# Swapping side chains on a minibinder for insulin-like growth factor 1

The starting design was an 81-residue minibinder that laid its second and third helices against insulin-like growth factor 1 from Rhinopithecus roxellana.

Target sequence: GPETLCGAELVDALQFVCGDRGFYFNKPTGYGSSSRRAPQTGIVDECCFRSCDLRRLEMYCAPLKPAKSA

Starting binder sequence: PSARELRRMIARADREIRAALDAGDRERAYELIFKYAMAYQRARRAYEEAVAHGHGRSPEFERLLRLFYRVLRRKLIELRQ

Predicted structure:
């Protein structure tokens, strides 16, 4: 059945899934986001209030390499 | 959990996740990795609480926790390839 993760358990799960990559709580809306009626959903809303799984958590992992564009 | 229970859990996790991967059942593999990752975190927190409350450190238990983490991470990386 669906599992929820909140607070410290959610942070621990993100750290496990993302490893050394780090993570963020709200996905940036880069492109294709044209709706102004729906606020950006964060991992707390997805995982704590609904159901949590590994794939959902991985979507919040930061990119592996730092940007070096300057 | 005890060191013996943790060792059995690690072996079971390795076997079940490998079976799911061999069967091509990616959804089951994801579910199993998540389940055992949660179990790993419960065991880690329980151990940290025991140490904080004055129980002695157990190098065996710490080694098993590192092994559990490594086994689960390797399976996750393999699944995402």
């Amino acid at each position: 059945g669906p599992e929820t993760l909140c607070g410290a358990e959610l942070v621990d799960a993100l750290q496990f899934v993302c490893g050394d990559r780090g993570f963020y709580f709200n996905k940036p809306t880069g492109y294709g986001s044209s709706s102004r009626r729906a606020p950006q959903t964060g991992i707390v809303d997805e995982c704590c209030f609904r159901s949590c799984d590994l794939r959902r958590l991985e979507m919040y992992c930061a990119p592996l390499k730092p940007a070096k564009s300057a | 959990p005890s060191a013996r229970e943790l060792r059995r859990m690690i072996a079971r996790a390795d076997r079940e996740i490998r079976a799911a991967l061999d069967a091509g059942d990616r959804e089951r593999a994801y579910e199993l990795i998540f389940k055992y990752a949660m179990a790993y975190q419960r065991a880690r927190r329980a151990y940290e609480e025991a140490v904080a409350h004055g129980h002695g450190r157990s190098p065996e238990f710490e080694r098993l926790l590192r092994l559990f983490y490594r086994v689960l991470r390797r399976k996750l990386i393999e699944l995402r390839q």

All structures and binding outcomes here were predicted by computer, and none was measured in an experiment.

The binder surrounded the target's Phe16 with Ile33 and Ala37 from helix 2, and Tyr69, Leu72, Arg73 and Leu76 from helix 3. Its Phe34 lay against a neighbouring hydrophobic patch, and salt bridges reached the target's Asp12, Arg55 and Glu58.

Each variant was made from, and compared with, the parent sequence, meaning the best design up to that point. Swaps always refer to binder residues.

## Q41R, R73V and L76M

Gln41 hydrogen-bonded to the target backbone at Asp12, as Arg73 did at Phe16 and Val17, while Leu76 touched target Phe16 and Leu54. When evaluated, this variant was predicted to bind far more weakly than the parent sequence. No reliable pose emerged. Lost hydrogen bonds may have contributed, but no single swap could be blamed.

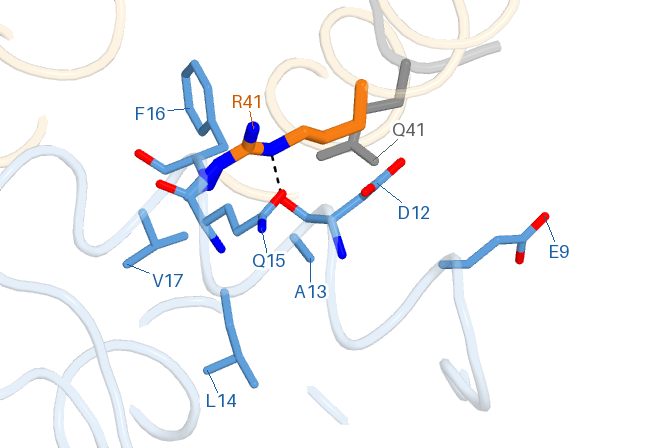
Q41R near target Asp12 and Phe16, with the old side chain gray, the new one orange and target residues blue. The close-ups each come from a single predicted structure, whose polar contacts are dashed; the text goes by what most predictions agree on, which may be fewer bonds.

## Y30I, F34Y and M38Y

Tyr30 rested on target Leu54 and Arg55, Phe34 covered the patch around target Leu5 and Leu57, and Met38 grazed target Glu3 and Leu5. With these swaps, the prediction ran, binding would be severely compromised. The binder's placement became uncertain, possibly in part because a hydroxyl entered a hydrophobic patch.

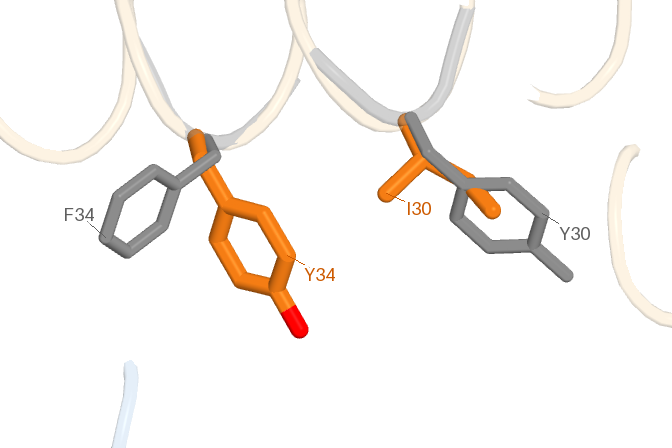
F34Y and Y30I, with the old binder laid onto the new pose and no target residue close enough to draw.

## Y30W

Tryptophan alone replaced the tyrosine lying against target Leu54 and Arg55. For this variant, the predicted strength of binding shrank. The larger ring may have fitted poorly, but there was no dependable pose to check.

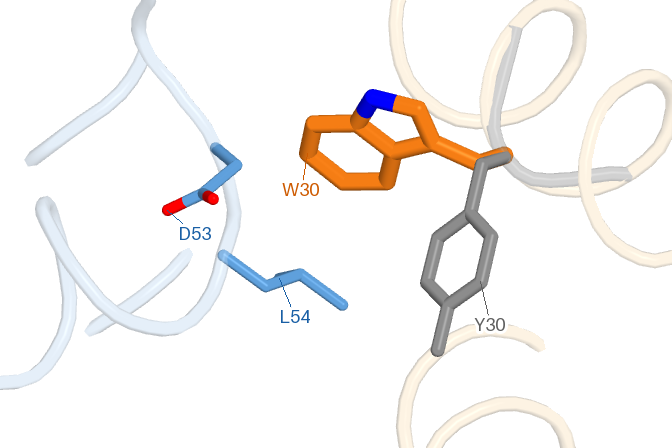
Y30W near target Asp53 and Leu54, with the old binder laid onto the new pose.

## R44D, R45H and R73I

Arg44 and Arg45 both formed salt bridges with target Asp12, and Arg73 held the target backbone. The variant was expected to bind far less tightly than the parent sequence. It could not be placed confidently. Putting a carboxylate near the target's Asp12 plausibly hurt, although that swap was not isolated.

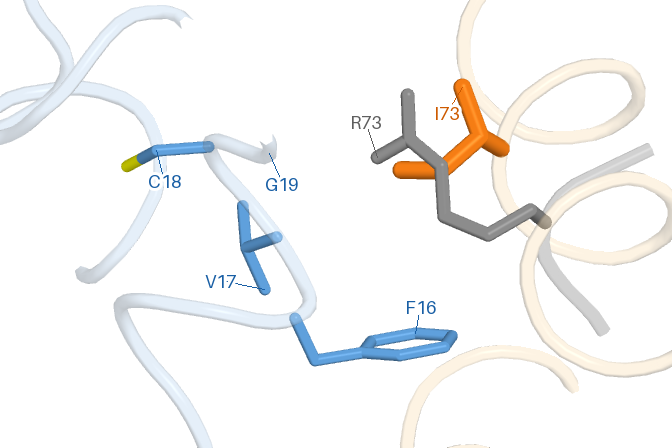
R73I beside target Phe16, Val17, Cys18 and Gly19.

## R80L

Arg80, at the end of helix 3, formed a salt bridge with target Glu58. On evaluation, the leucine version had weaker computed binding than the parent sequence. Leu80 only brushed that glutamate, suggesting that the charge pair had been useful.

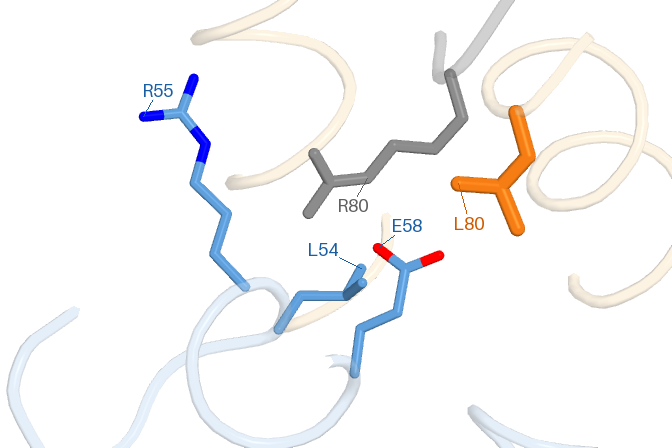
R80L beside target Leu54, Arg55 and Glu58.

## Q41Y, R45N and R73L

Gln41 and Arg45 both engaged target Asp12, while Arg73 bonded to the backbone of target Phe16 and Val17. If these swaps were made, binding was predicted to suffer. Tyr41 kept its backbone bond and reached target Phe16, but Asn45 traded a salt bridge for a hydrogen bond, and Leu73 hardly met the target. The losses apparently outweighed the added packing.

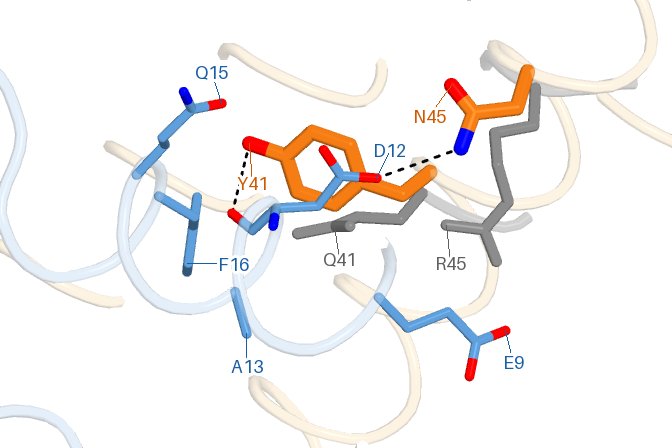
Q41Y and R45N near target Glu9, Asp12 and Phe16.

## A37W

Ala37, in helix 2, touched only target Phe16. For the A37W variant, the predicted strength of binding grew greatly. The indole spread across Asp12, Ala13 and Phe16 on the target helix, probably covering surface that a methyl group could not reach. The binder's Gln41 also gained a backbone bond to target Glu9. This variant became the parent sequence.

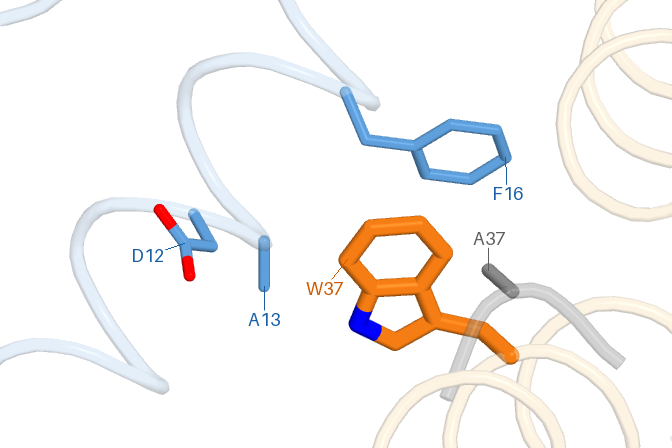
A37W against target Asp12, Ala13 and Phe16.

## Y30R, M38R and Y47H

Tyr30 now contacted target Leu54, Arg55 and Glu58, Met38 lay on target Leu5, and Tyr47 had no lasting target contact. The variant was expected to bind slightly more tightly, and all three swaps were carried forward. Arg38 added salt bridges to target Glu3 and Glu9 and a backbone bond to Thr4. Arg30 stayed on target Leu54 but neared the like-charged Arg55, while His47 remained unengaged. Which swap helped was unclear.

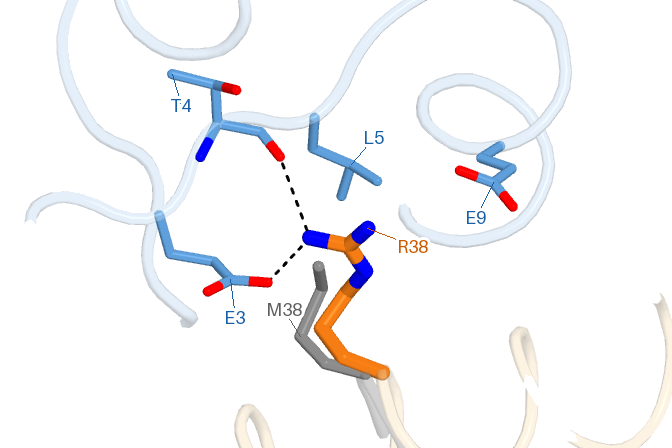
M38R among target Glu3, Thr4, Leu5 and Glu9.

## W37F

Trp37 spanned target Asp12, Ala13 and Phe16. Evaluated with phenylalanine there, the binder was predicted to hold about as strongly as the parent sequence, which was retained. Phe37 reached the same residues, so a smaller aromatic ring seemed sufficient.

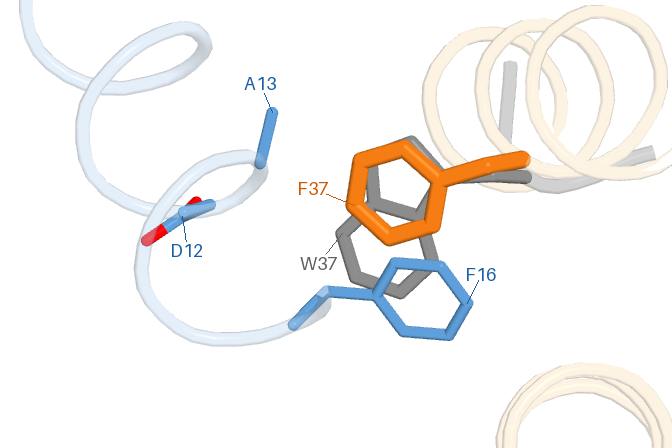
W37F against target Asp12, Ala13 and Phe16.

## W37H, R38L and Q41I

Trp37 covered the target helix, Arg38 paired with target Glu3 and Glu9, and Gln41 bonded to the latter's backbone. If all three were swapped, modelled binding would be essentially untouched, so the parent sequence stood. His37 still met target Ala13 and Phe16, Leu38 met Glu3 and Leu5, and Ile41 met Glu9 and Asp12. This packing, plus a new salt bridge from binder Arg42 to target Glu9, may have offset the lost polar bonds.

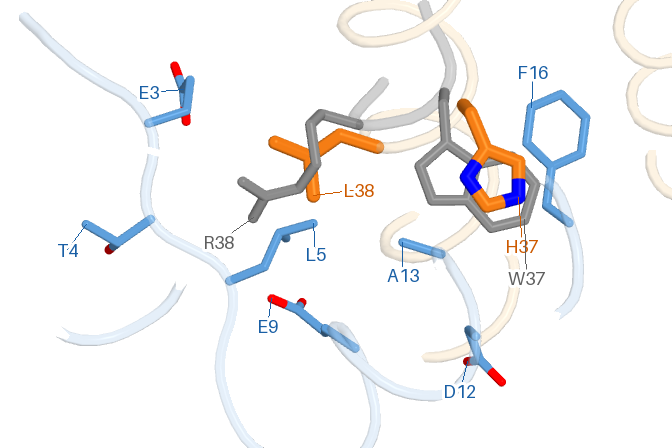
R38L and W37H near target Glu3, Leu5, Ala13 and Phe16.

## L76M

Leu76, in helix 3, sat against target Phe16 and Val17. For this variant, computed binding strength shrank sharply. Met76 kept both contacts and added target Leu54, while binder Phe34 lost target Leu57. The contacts did not readily explain so large a drop, though leucine's branched shape may have fitted better.

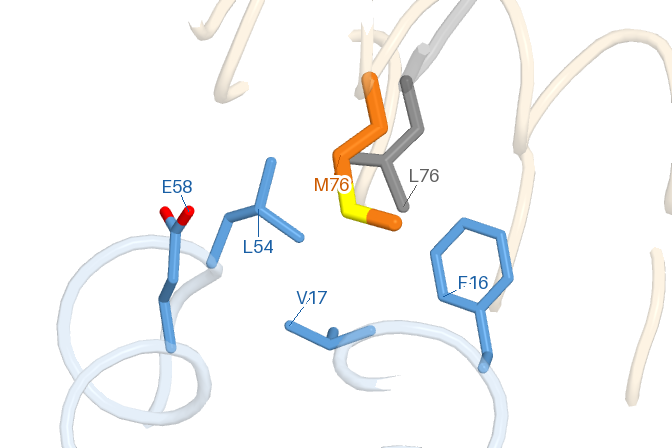
L76M among target Phe16, Val17, Leu54 and Glu58.

## R30E, L76W and R80H

Arg30 lay near target Arg55, Leu76 touched target Phe16 and Val17, and Arg80 paired with target Glu58. The variant was expected to bind much less tightly than the parent sequence. Glu30 gained a salt bridge to target Arg55 but approached the like-charged Asp53, and the bridges from binder positions 27 and 80 disappeared. Those losses, or crowding by Trp76, could have been responsible.

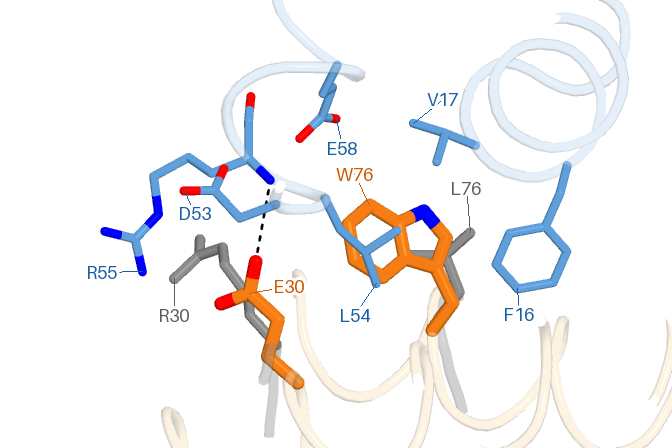
L76W and R30E near target Phe16, Val17, Asp53 and Arg55.

## W37A

This swap restored alanine where tryptophan covered target Asp12, Ala13 and Phe16. Once evaluated, the binder showed weaker predicted binding than the parent sequence. Ala37 reached only Phe16, supporting the idea that covering this target helix mattered.

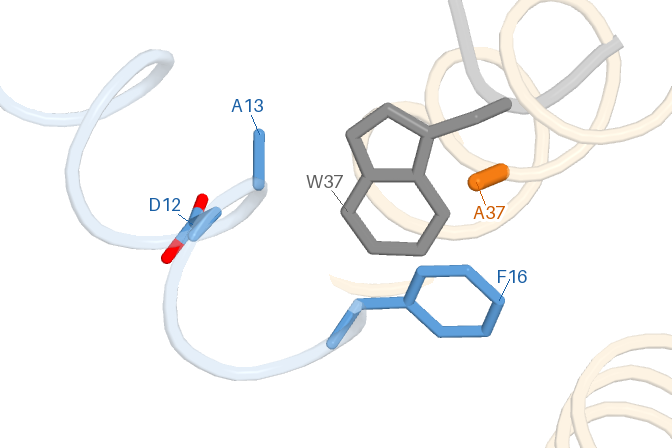
W37A against target Asp12, Ala13 and Phe16.

## R73M

In this parent sequence, Arg73 simply leaned on target Phe16. If methionine took its place, binding was predicted to stay about the same. Met73 kept the contact, suggesting that a long, flexible chain could serve without a charge. The swap was not kept.

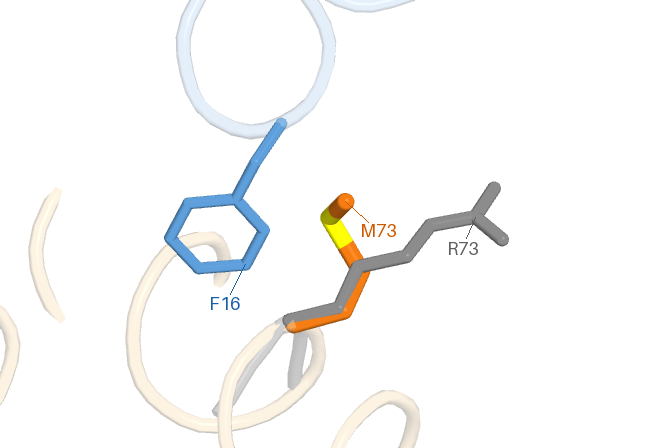
R73M beside target Phe16.

## L72Y

Leu72 also bordered target Phe16 from helix 3. For the L72Y variant, modelled binding strength fell steeply. Tyr72 still touched that ring, but helix 2 lost contacts with target Leu5, Arg55 and Leu57. The bulkier, more polar side chain may have shifted how the binder sat.

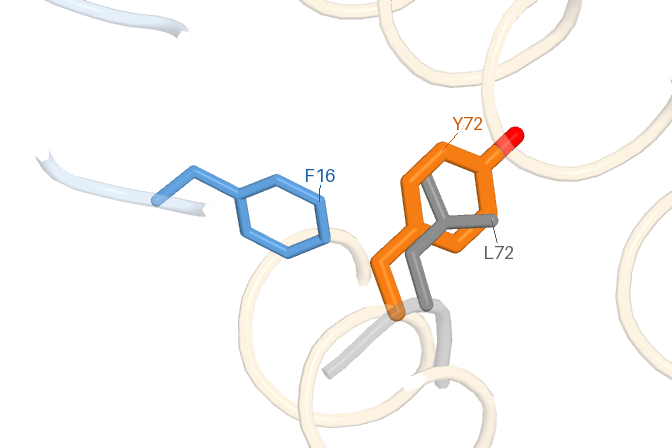
L72Y beside target Phe16.

## F34T, R38K and L72M

Phe34 contacted target Glu3, Leu5, Cys52, Asp53 and Leu57, Arg38 bridged to target Glu3 and Glu9, and Leu72 touched target Phe16. The variant was expected to bind far less tightly. No trustworthy pose remained. Losing the broadly engaged phenyl ring was a plausible cause, but was inseparable from the other swaps.

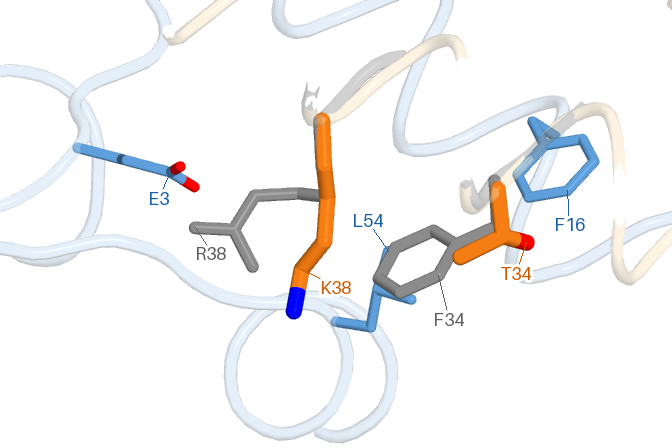
F34T and R38K with target Glu3, Phe16 and Leu54, the old binder laid onto the new pose.

## R38M

Arg38 had its salt bridges, a backbone bond to target Thr4 and contact with target Leu5. Evaluated with the original methionine restored, the binder was predicted to bind slightly more strongly, and it became the parent sequence. Met38 kept only the Leu5 contact. Arginine's polar bonds perhaps did not repay the cost of stripping water from charged groups.

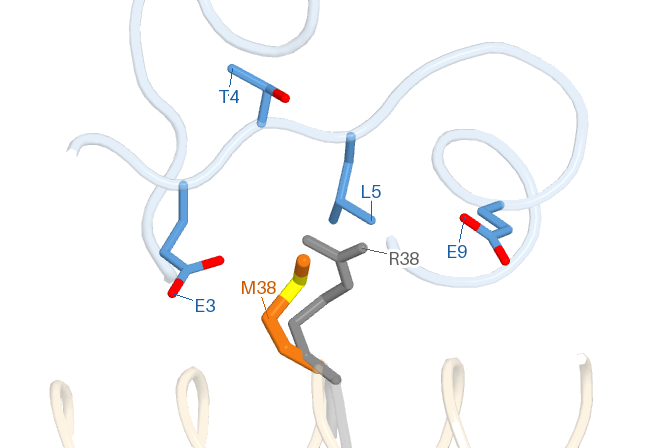
R38M among target Glu3, Thr4, Leu5 and Glu9.

## R44H

Arg44 formed a salt bridge with target Asp12. If R44H were made, computed binding would be largely unaffected. His44 made no lasting target contact, so this bridge seemed dispensable. The parent sequence kept its arginine.

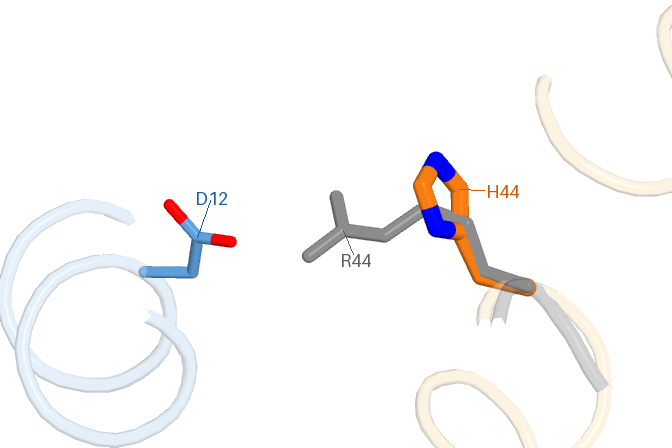
R44H near target Asp12.

## W37A alongside Met38

Trp37, still lying across target Asp12, Ala13 and Phe16, was swapped for alanine in the newer parent sequence. For this variant, predicted binding strength shrank. Ala37 retained only Phe16. The binder's Met38 and Gln41 picked up target Ala13 and Asp12, respectively, but apparently could not replace the ring.

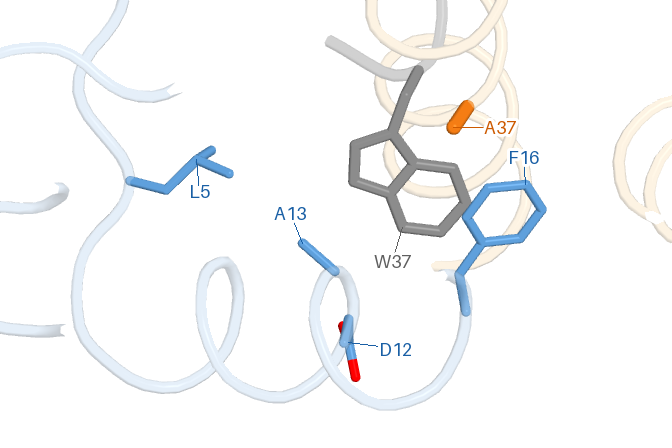
W37A near target Leu5, Asp12, Ala13 and Phe16.

## Y30R, A37W and Y47H together

The best design overall was the one produced by R38M. It differed from the start by Y30R, A37W and Y47H, and was predicted to bind far more strongly, with a confidently modelled interface.

Final binder sequence: PSARELRRMIARADREIRAALDAGDRERARELIFKYWMAYQRARRAHEEAVAHGHGRSPEFERLLRLFYRVLRRKLIELRQ

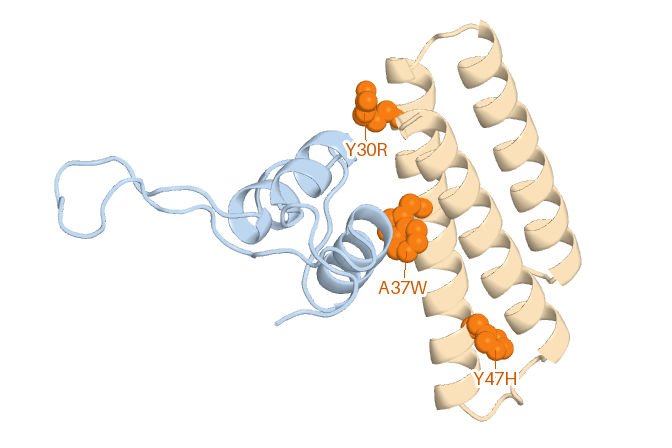
The whole final complex, with the target pale blue, the binder pale orange and side chains that differ from the start as orange spheres.

## What this target wanted from a binder

The predictions favored close hydrophobic coverage of the target's Phe16 and of its patch around Leu5, Leu54 and Leu57. The clearest gain came from an aromatic ring at binder position 37, where tryptophan and phenylalanine performed alike. Leucine was favored at binder positions 72 and 76. Phe34 also appeared central, although it was only ever changed alongside other residues.

Around that core, the predictions favored keeping binder Arg80 opposite target Glu58. Other charges mattered less: methionine served at binder positions 38 and 73, and histidine at 44. Arg30 and His47 arrived together, so their separate value remained unknown.

The swaps to avoid, by these predictions, were Y30W, L72Y, L76M and R80L, along with combinations that disturbed the bonds to target Asp12 and to the backbone at Phe16 at once. Added contacts alone were a poor guide, and side-chain shape around the target's Phe16 appeared to matter more.